Researcher: An arginine near the target's N-terminus lies against both a helix and a strand of this 73-residue minibinder. The target is UDP-4-amino-4,6-dideoxy-N-acetyl-beta-L-altrosamine N-acetyltransferase from Pseudomonadota.

Target sequence: MDSSQAMRLAIRKMTANDLNVVRAWRNHPEIRRYMYTQHEISIEEHRAWFERASQDSKKHLLVFEVGEKPQGFVNITELSSSAVADWGFYIAPDAVKGTGRQLGKAALDYAFNHLNLHKVCGQALAFNERSIQFHHGLGFQQEGVLRDQHYDGENYHAVICFGLLSDEWQSGNRNQ

Starting binder: SLDDLSEDDYSDPDARAMYRRMRAIYDAAGGDMSFNEAFLAAVAQIADGDDDDDREYRLFQYGDTFYMYPVRR

Predicted starting complex, target first:
Amino acid sequence: MDSSQAMRLAIRKMTANDLNVVRAWRNHPEIRRYMYTQHEISIEEHRAWFERASQDSKKHLLVFEVGEKPQGFVNITELSSSAVADWGFYIAPDAVKGTGRQLGKAALDYAFNHLNLHKVCGQALAFNERSIQFHHGLGFQQEGVLRDQHYDGENYHAVICFGLLSDEWQSGNRNQ
Amino acid sequence: SLDDLSEDDYSDPDARAMYRRMRAIYDAAGGDMSFNEAFLAAVAQIADGDDDDDREYRLFQYGDTFYMYPVRR
Repeated sequence: MDSSQAMRLAIRKMTANDLNVVRAWRNHPEIRRYMYTQHEISIEEHRAWFERASQDSKKHLLVFEVGEKPQGFVNITELSSSAVADWGFYIAPDAVKGTGRQLGKAALDYAFNHLNLHKVCGQALAFNERSIQFHHGLGFQQEGVLRDQHYDGENYHAVICFGLLSDEWQSGNRNQ
Repeated sequence: SLDDLSEDDYSDPDARAMYRRMRAIYDAAGGDMSFNEAFLAAVAQIADGDDDDDREYRLFQYGDTFYMYPVRR
């Protein structure tokens, strides 16, 4: 078994060949429970979304790979012409521990050093403790709490808002 | 393959250094080496095989794909 192949980490643009695996992740119960829109995504919805998003120069759909195997999805959406973007992501349900942090590092370096963005914004439902800790671990600062912003059909939940500036990303990795 | 790359394709000093490291490995193998093999060998030279700390990483672009590699600082 080639363990050196399994250690290669990469991020790339999503292609049509990724539609099935990304949809399977999106429809997985452990992923869906943290999505604002919880219905299962049909093949037709998913393809239509991909075709529209792929033609939008402000949307960057990315796949994170471990040893040439897709293991995560990232969406970076630029807000108007300000070099400020929102991001969203999810990881393959069977990914090994640590995959999310590797995906986060790759995606942020892509955002700040390839896309030359000034700021990346993230959000997490208040009950999504993993996402909250993930943002803190990557150096995001909490910028706000949107009280009762999300209704899940039974209860209202807060949304936690995070931001990370390019200067913070660059100097946080080499302040020494 | 590395035959399709030039150091001048990379403006970032870390990426240029990574290219030179990969190129040396590739040339030492007589050019009988894939990009993936040269890349992983170069990573191994930098990381000494154990990477469980707050190591900085950069992206090296090859085609439409961006590969994570460590940097020593």

Modeller: That is the target's Arg8, beside an edge strand that pairs with the binder's second strand. Every structure here is computed, and every verdict on binding comes from a predicted score for the interface, with nothing measured.

Researcher: Each mutant alters the parent sequence, the best binder so far. What about glutamate in place of Leu59 and methionine in place of Phe66?

Modeller: Predicted affinity decreases sharply, and no reliable pose emerges. Leu59 lies against the target's Ala106, Asp109 and Tyr110, and Phe66 against its Tyr110 and His114. A carboxylate in that partly nonpolar patch, beside Asp109, is plausibly costly.

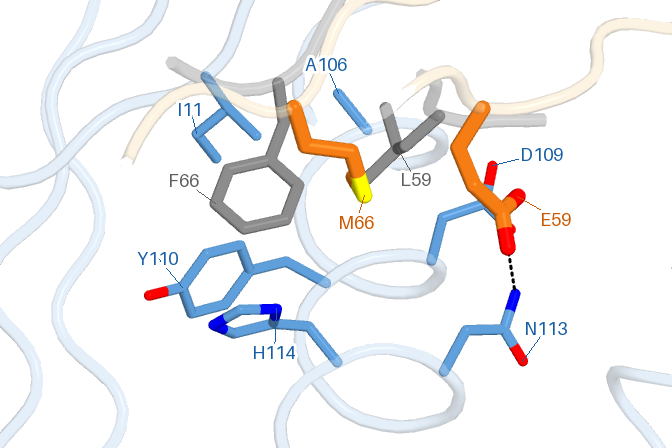
Glu59 and Met66 near the target's Asp109, Tyr110 and His114, with old side chains gray, new ones orange and target residues blue. Here and below, any dashes link polar atoms that lie close in one sampled model; a bond that most other predictions lack is treated as absent in the text.

Researcher: And methionine in place of Phe39, with phenylalanine in place of Leu59?

Modeller: The mutant scores far below the parent. Met39 loses the contact with the target's Arg8. Phe59 keeps leucine's partners and adds the target's Ile11, so extra contact is no guarantee of a gain.

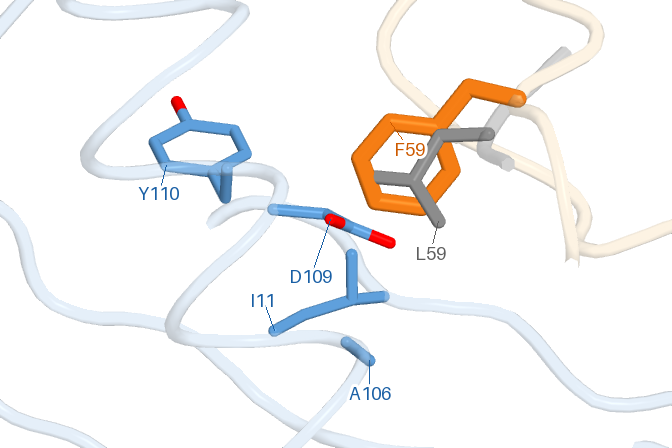
Phenylalanine in place of Leu59, among the target's Ile11, Ala106, Asp109 and Tyr110.

Researcher: Isoleucine in place of Tyr57, threonine in place of Asp64 and lysine in place of Phe66?

Modeller: These are predicted to be strongly deleterious, leaving the placement uncertain. Tyr57 and Asp64 only graze the target, so the suspect is a charge where Phe66 meets the target's Tyr110, though nothing isolates it.

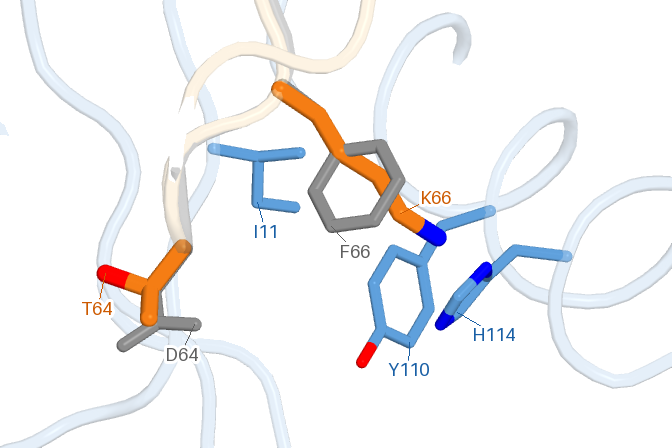
Lys66 and Thr64 overlaid on the parent's pose, with the target's Ile11, Tyr110 and His114.

Researcher: Glutamine in place of Glu56, plus phenylalanine in place of Met68?

Modeller: That is expected to hurt badly. Gln56 keeps glutamate's contacts. Phe68 still pairs with the target's Leu9 backbone, but trades the target's Phe64 for Lys105, and the binder's Asp54 loses its salt bridge to the target's Arg101. The rigid ring may fit poorly.

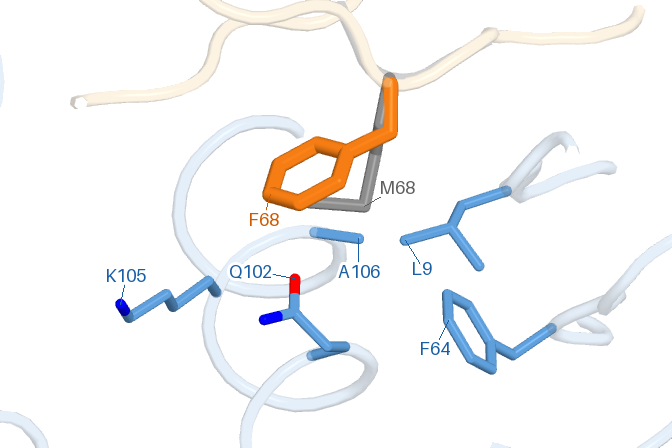
Phenylalanine in place of Met68, near the target's Leu9, Phe64, Lys105 and Ala106.

Researcher: Proline in place of Glu56 and arginine in place of Thr65?

Modeller: Predicted affinity increases, making this the parent sequence. Pro56 gives up a hydrogen bond but stays against the target's Asn173 and Arg174, perhaps stiffening its loop. Arg65 forms a salt bridge with the target's Glu65, despite sitting near its Arg12, and the binder's Arg58 gains one with the target's Asp109. Either mutation could be responsible.

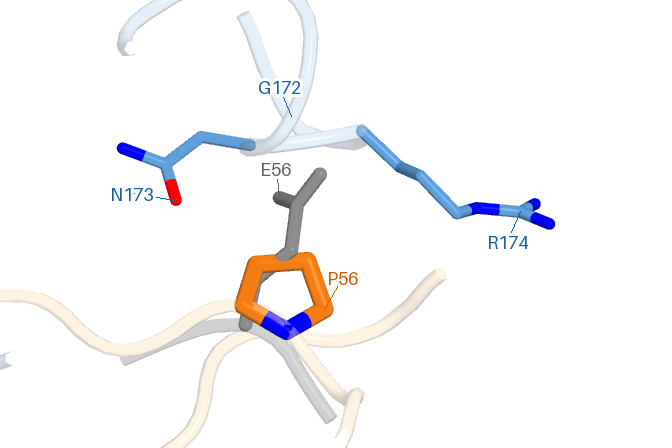
Proline in place of Glu56, beside the target's Asn173 and Arg174.

Researcher: Valine in place of Leu5, aspartate in place of Asn36 and leucine in place of Arg65?

Modeller: The set is predicted to improve binding and is carried forward. Asp36 turns a hydrogen bond with the target's Arg8 into a salt bridge, although the target's Glu68 is close. Leu65 rests against the target's Arg12, shedding both a salt bridge and a like-charge pairing. Val5 stays off the interface. The credit can't be divided.

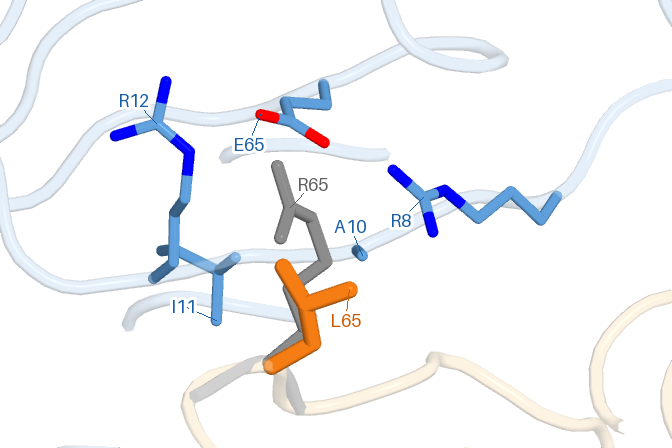
Leucine in place of Arg65, near the target's Ala10, Arg12 and Glu65.

Researcher: Valine in place of Asp52, arginine in place of Leu65 and alanine in place of Met68?

Modeller: Together they are predicted to be neutral, so the parent stays. Arg65 regains the bridge to the target's Glu65 but sits near its Arg8 and Arg12. Ala68 loses the target's Gln102 and Lys105 while keeping the backbone pairing, which may matter more. Val52 just brushes the target.

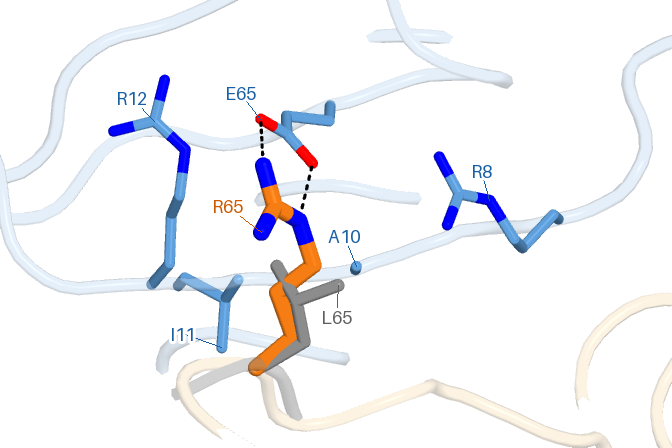
Arginine in place of Leu65, among the target's Arg8, Arg12 and Glu65.

Researcher: Asparagine in place of Asp36, serine in place of Asp53 and tryptophan in place of Leu59?

Modeller: Predicted affinity decreases steeply, with no dependable pose. The charge facing the target's Arg8 goes, as does an acid beside its Arg101, and tryptophan may be too bulky for leucine's niche.

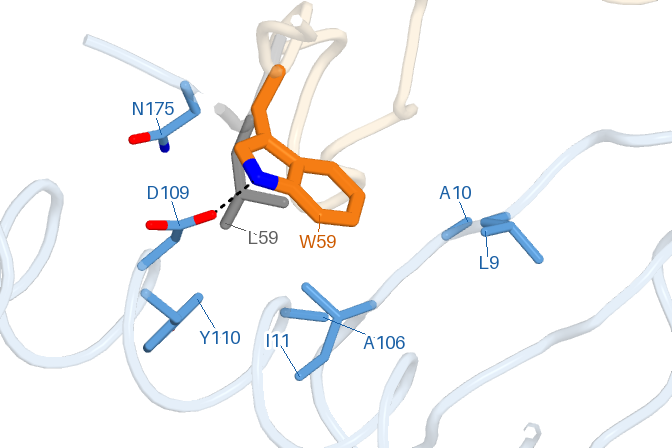
Tryptophan in place of Leu59, near the target's Ile11, Ala106 and Tyr110.

Researcher: Alanine in place of Arg55 and leucine in place of Tyr57?

Modeller: This scores level with the parent and isn't kept. Position 55 hardly reaches the target either way. Leu57 preserves contact with the target's Lys105 but loses a backbone hydrogen bond to its Asn173, so the aromatic ring seems dispensable.

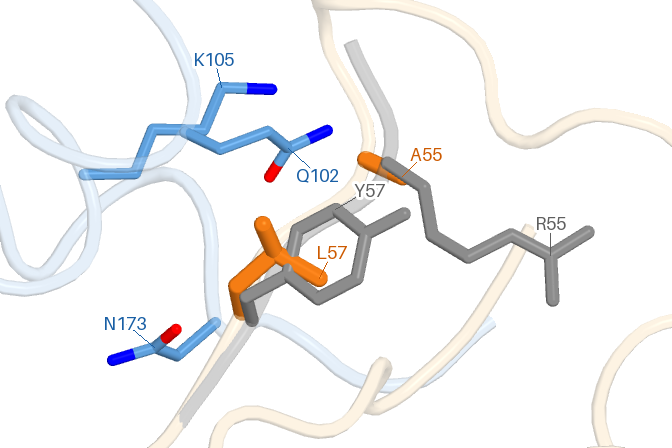
Leu57 and Ala55 near the target's Lys105 and Asn173.

Researcher: Glutamine in place of both Arg58 and Leu59, with proline in place of Phe66?

Modeller: They are predicted to impair binding severely, and the docking becomes uncertain. Glutamine offers neither the charge facing the target's Asp109 nor leucine's nonpolar surface. Proline lacks an amide hydrogen and probably disrupts pairing with the target's Ile11.

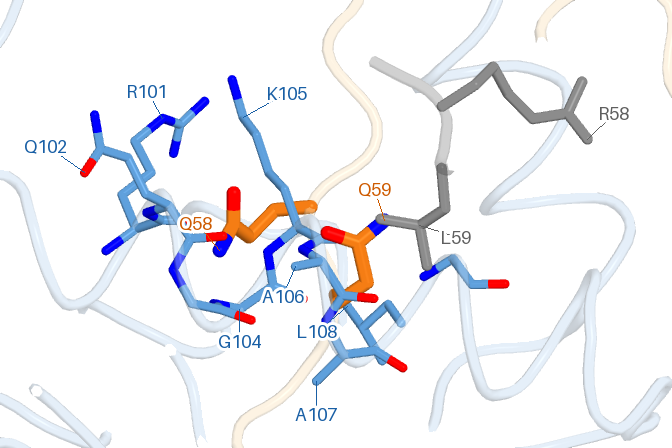
Gln58 and Gln59 overlaid on the parent's pose, near the target's Lys105, Ala106 and Asp109.

Researcher: Leucine in place of Pro56, tyrosine in place of Arg58 and threonine in place of Gln61?

Modeller: The mutant scores far lower, without a trustworthy pose. Gln61 is peripheral, so the likelier costs are proline's rigidity and Arg58's salt bridge to the target's Asp109.

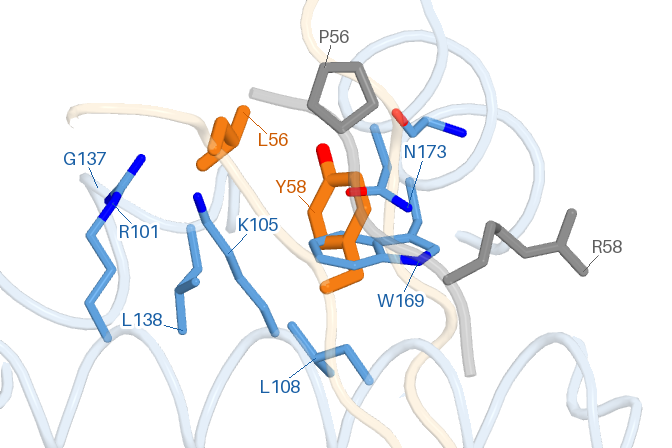
Tyr58 and Leu56 overlaid on the parent's pose, with the target's Arg101, Lys105 and Asn173.

Researcher: Valine in place of Leu59 and isoleucine in place of Leu65?

Modeller: These are predicted to be deleterious, though less drastically. Val59 keeps the target's Ala106 and Asp109 but loses its Ile11 and Tyr110, apparently falling short. Ile65 only skims the target's Arg12, where leucine rests firmly.

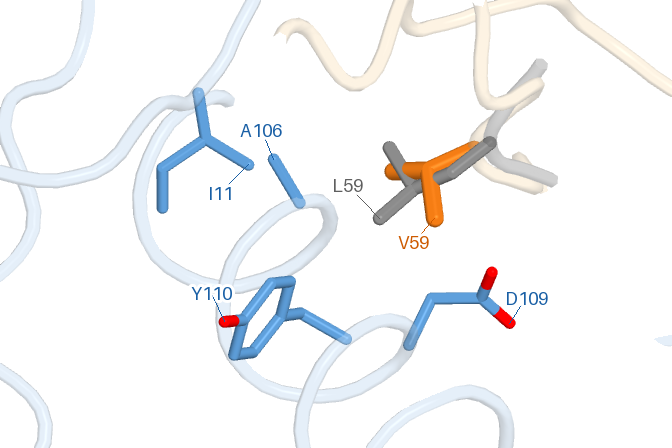
Valine in place of Leu59, with the target's Ile11, Ala106, Asp109 and Tyr110.

Researcher: Tyrosine in place of Gln61, glutamine in place of Arg72 and asparagine in place of Arg73?

Modeller: Predicted affinity decreases greatly. Only a faint touch on the target's His114 is lost, and the binder's last two positions have no lasting partner before or after. The contacts don't explain this one.

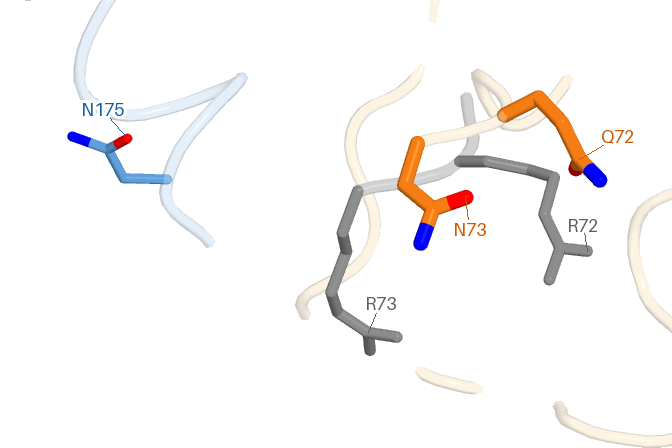
Gln72 and Asn73, shown with the target's Asn175.

Researcher: Phenylalanine in place of Asp53, tryptophan in place of Arg58 and leucine in place of Arg72?

Modeller: They are expected to hurt greatly, and no convincing pose remains. Asp53 lies against the target's Arg101 and Arg58 pairs with its Asp109, so aromatic rings there probably forfeit complementary charges.

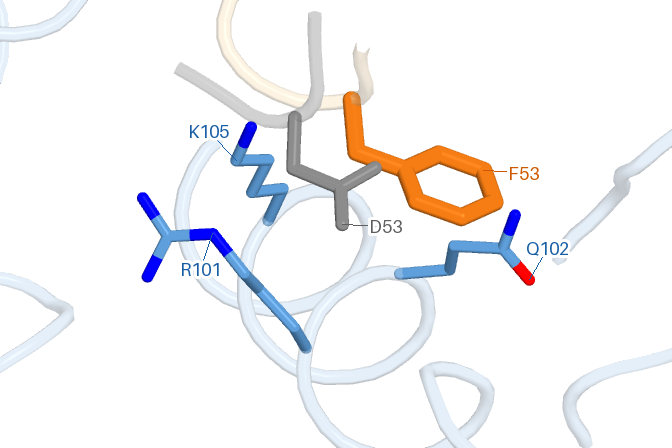
Phenylalanine in place of Asp53, overlaid on the parent's pose near the target's Arg101, Gln102 and Lys105.

Researcher: Serine in place of Tyr57 and histidine in place of Arg73?

Modeller: This scores far below the parent and docks differently. Ser57 loses the target's Lys105 and Asn173, while position 73 remains out of contact. Since leucine is tolerated at 57, serine may be too small or polar.

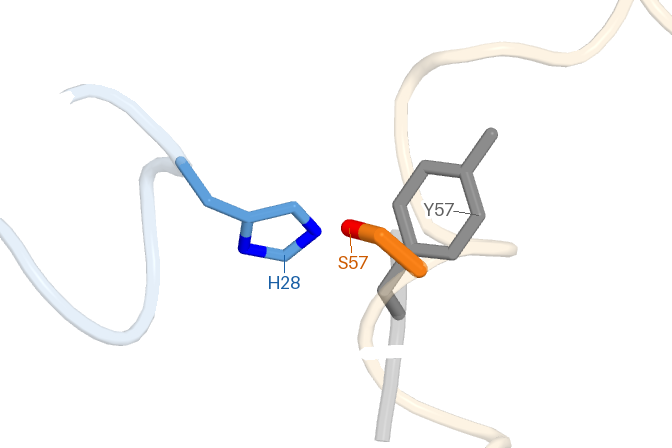
Serine in place of Tyr57, with the old binder overlaid on the new pose and the target's His28 drawn.

Researcher: Proline in place of Asp51, glutamine in place of Leu65 and leucine in place of Met68?

Modeller: The combination is predicted to impair binding heavily. Yet Gln65 adds a hydrogen bond to the target's Arg8, Leu68 keeps methionine's partners and adds the target's Ala106, and position 51 has no steady partner. The contacts leave the loss unexplained.

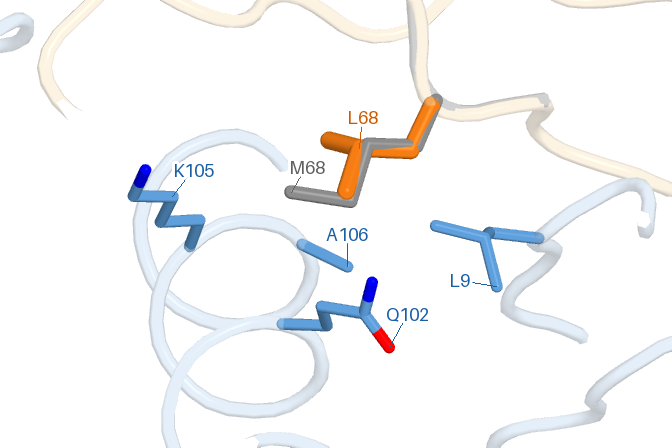
Leucine in place of Met68, among the target's Leu9, Gln102, Lys105 and Ala106.

Researcher: Proline in place of Arg55, alanine in place of Phe66 and lysine in place of Arg72?

Modeller: Predicted affinity is essentially unchanged, and the parent stands. Ala66 loses the ring's contacts with the target's Ile11, Tyr110 and His114 but keeps the backbone pairing. Pro55 and the binder's Asp54 gain a backbone hydrogen bond and a salt bridge, respectively, to the target's Lys105, which may compensate. Lys72 makes only glancing contact.

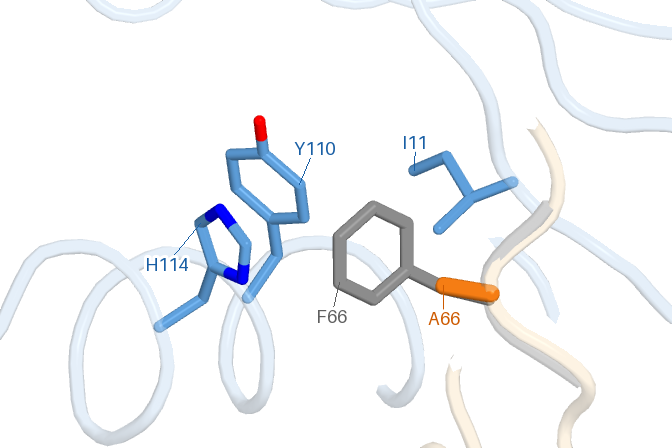
Alanine in place of Phe66, beside the target's Ile11, Tyr110 and His114.

Researcher: Tyrosine in place of Asp64 and glutamate in place of Leu65?

Modeller: The pair is predicted to be highly deleterious, with no settled pose. Glutamate might suit the target's Arg12, but could be repelled by its Glu65. Tyrosine also adds bulk to a binder loop that scarcely meets the target.

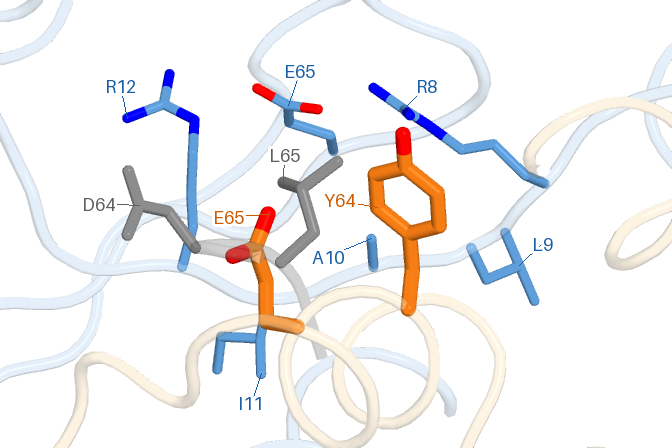
Glu65 and Tyr64 of the binder overlaid on the parent's pose, near the target's Arg8, Arg12 and Glu65.

Researcher: Which design is best overall?

Modeller: The one carrying Val5, Asp36, Pro56 and Leu65. It scores far above the start, with a confidently predicted interface.

Final binder: SLDDVSEDDYSDPDARAMYRRMRAIYDAAGGDMSFDEAFLAAVAQIADGDDDDDRPYRLFQYGDLFYMYPVRR

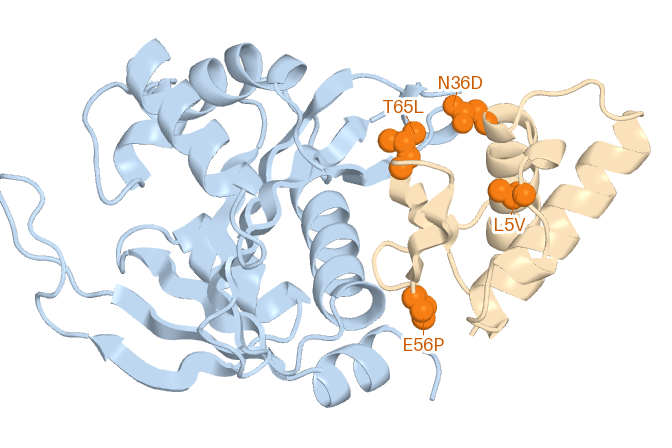
The final complex, with the target pale blue, the binder pale orange and side chains that differ from the start as orange spheres.

Researcher: What does this target want from a binder?

Modeller: The predictions favor backbone pairing from binder positions 66 and 68 to the target's Ile11 and Leu9. Phenylalanine and methionine serve there, and alanine is tolerated in combination with other changes. Leucine is favored at 59, against the target's Ile11, Ala106 and Tyr110. Charges should complement the target: Asp36 for its Arg8, Asp53 and Asp54 for its Arg101, and Arg58 for its Asp109. The predictions also favor proline at 56, tyrosine or leucine at 57, and leucine or arginine at 65.

They disfavor every replacement tried at 58 and 59, serine at 57, glutamate or glutamine at 65, methionine, lysine or proline at 66, and phenylalanine or leucine at 68. All these mutations come in combinations, so each individual preference remains an inference.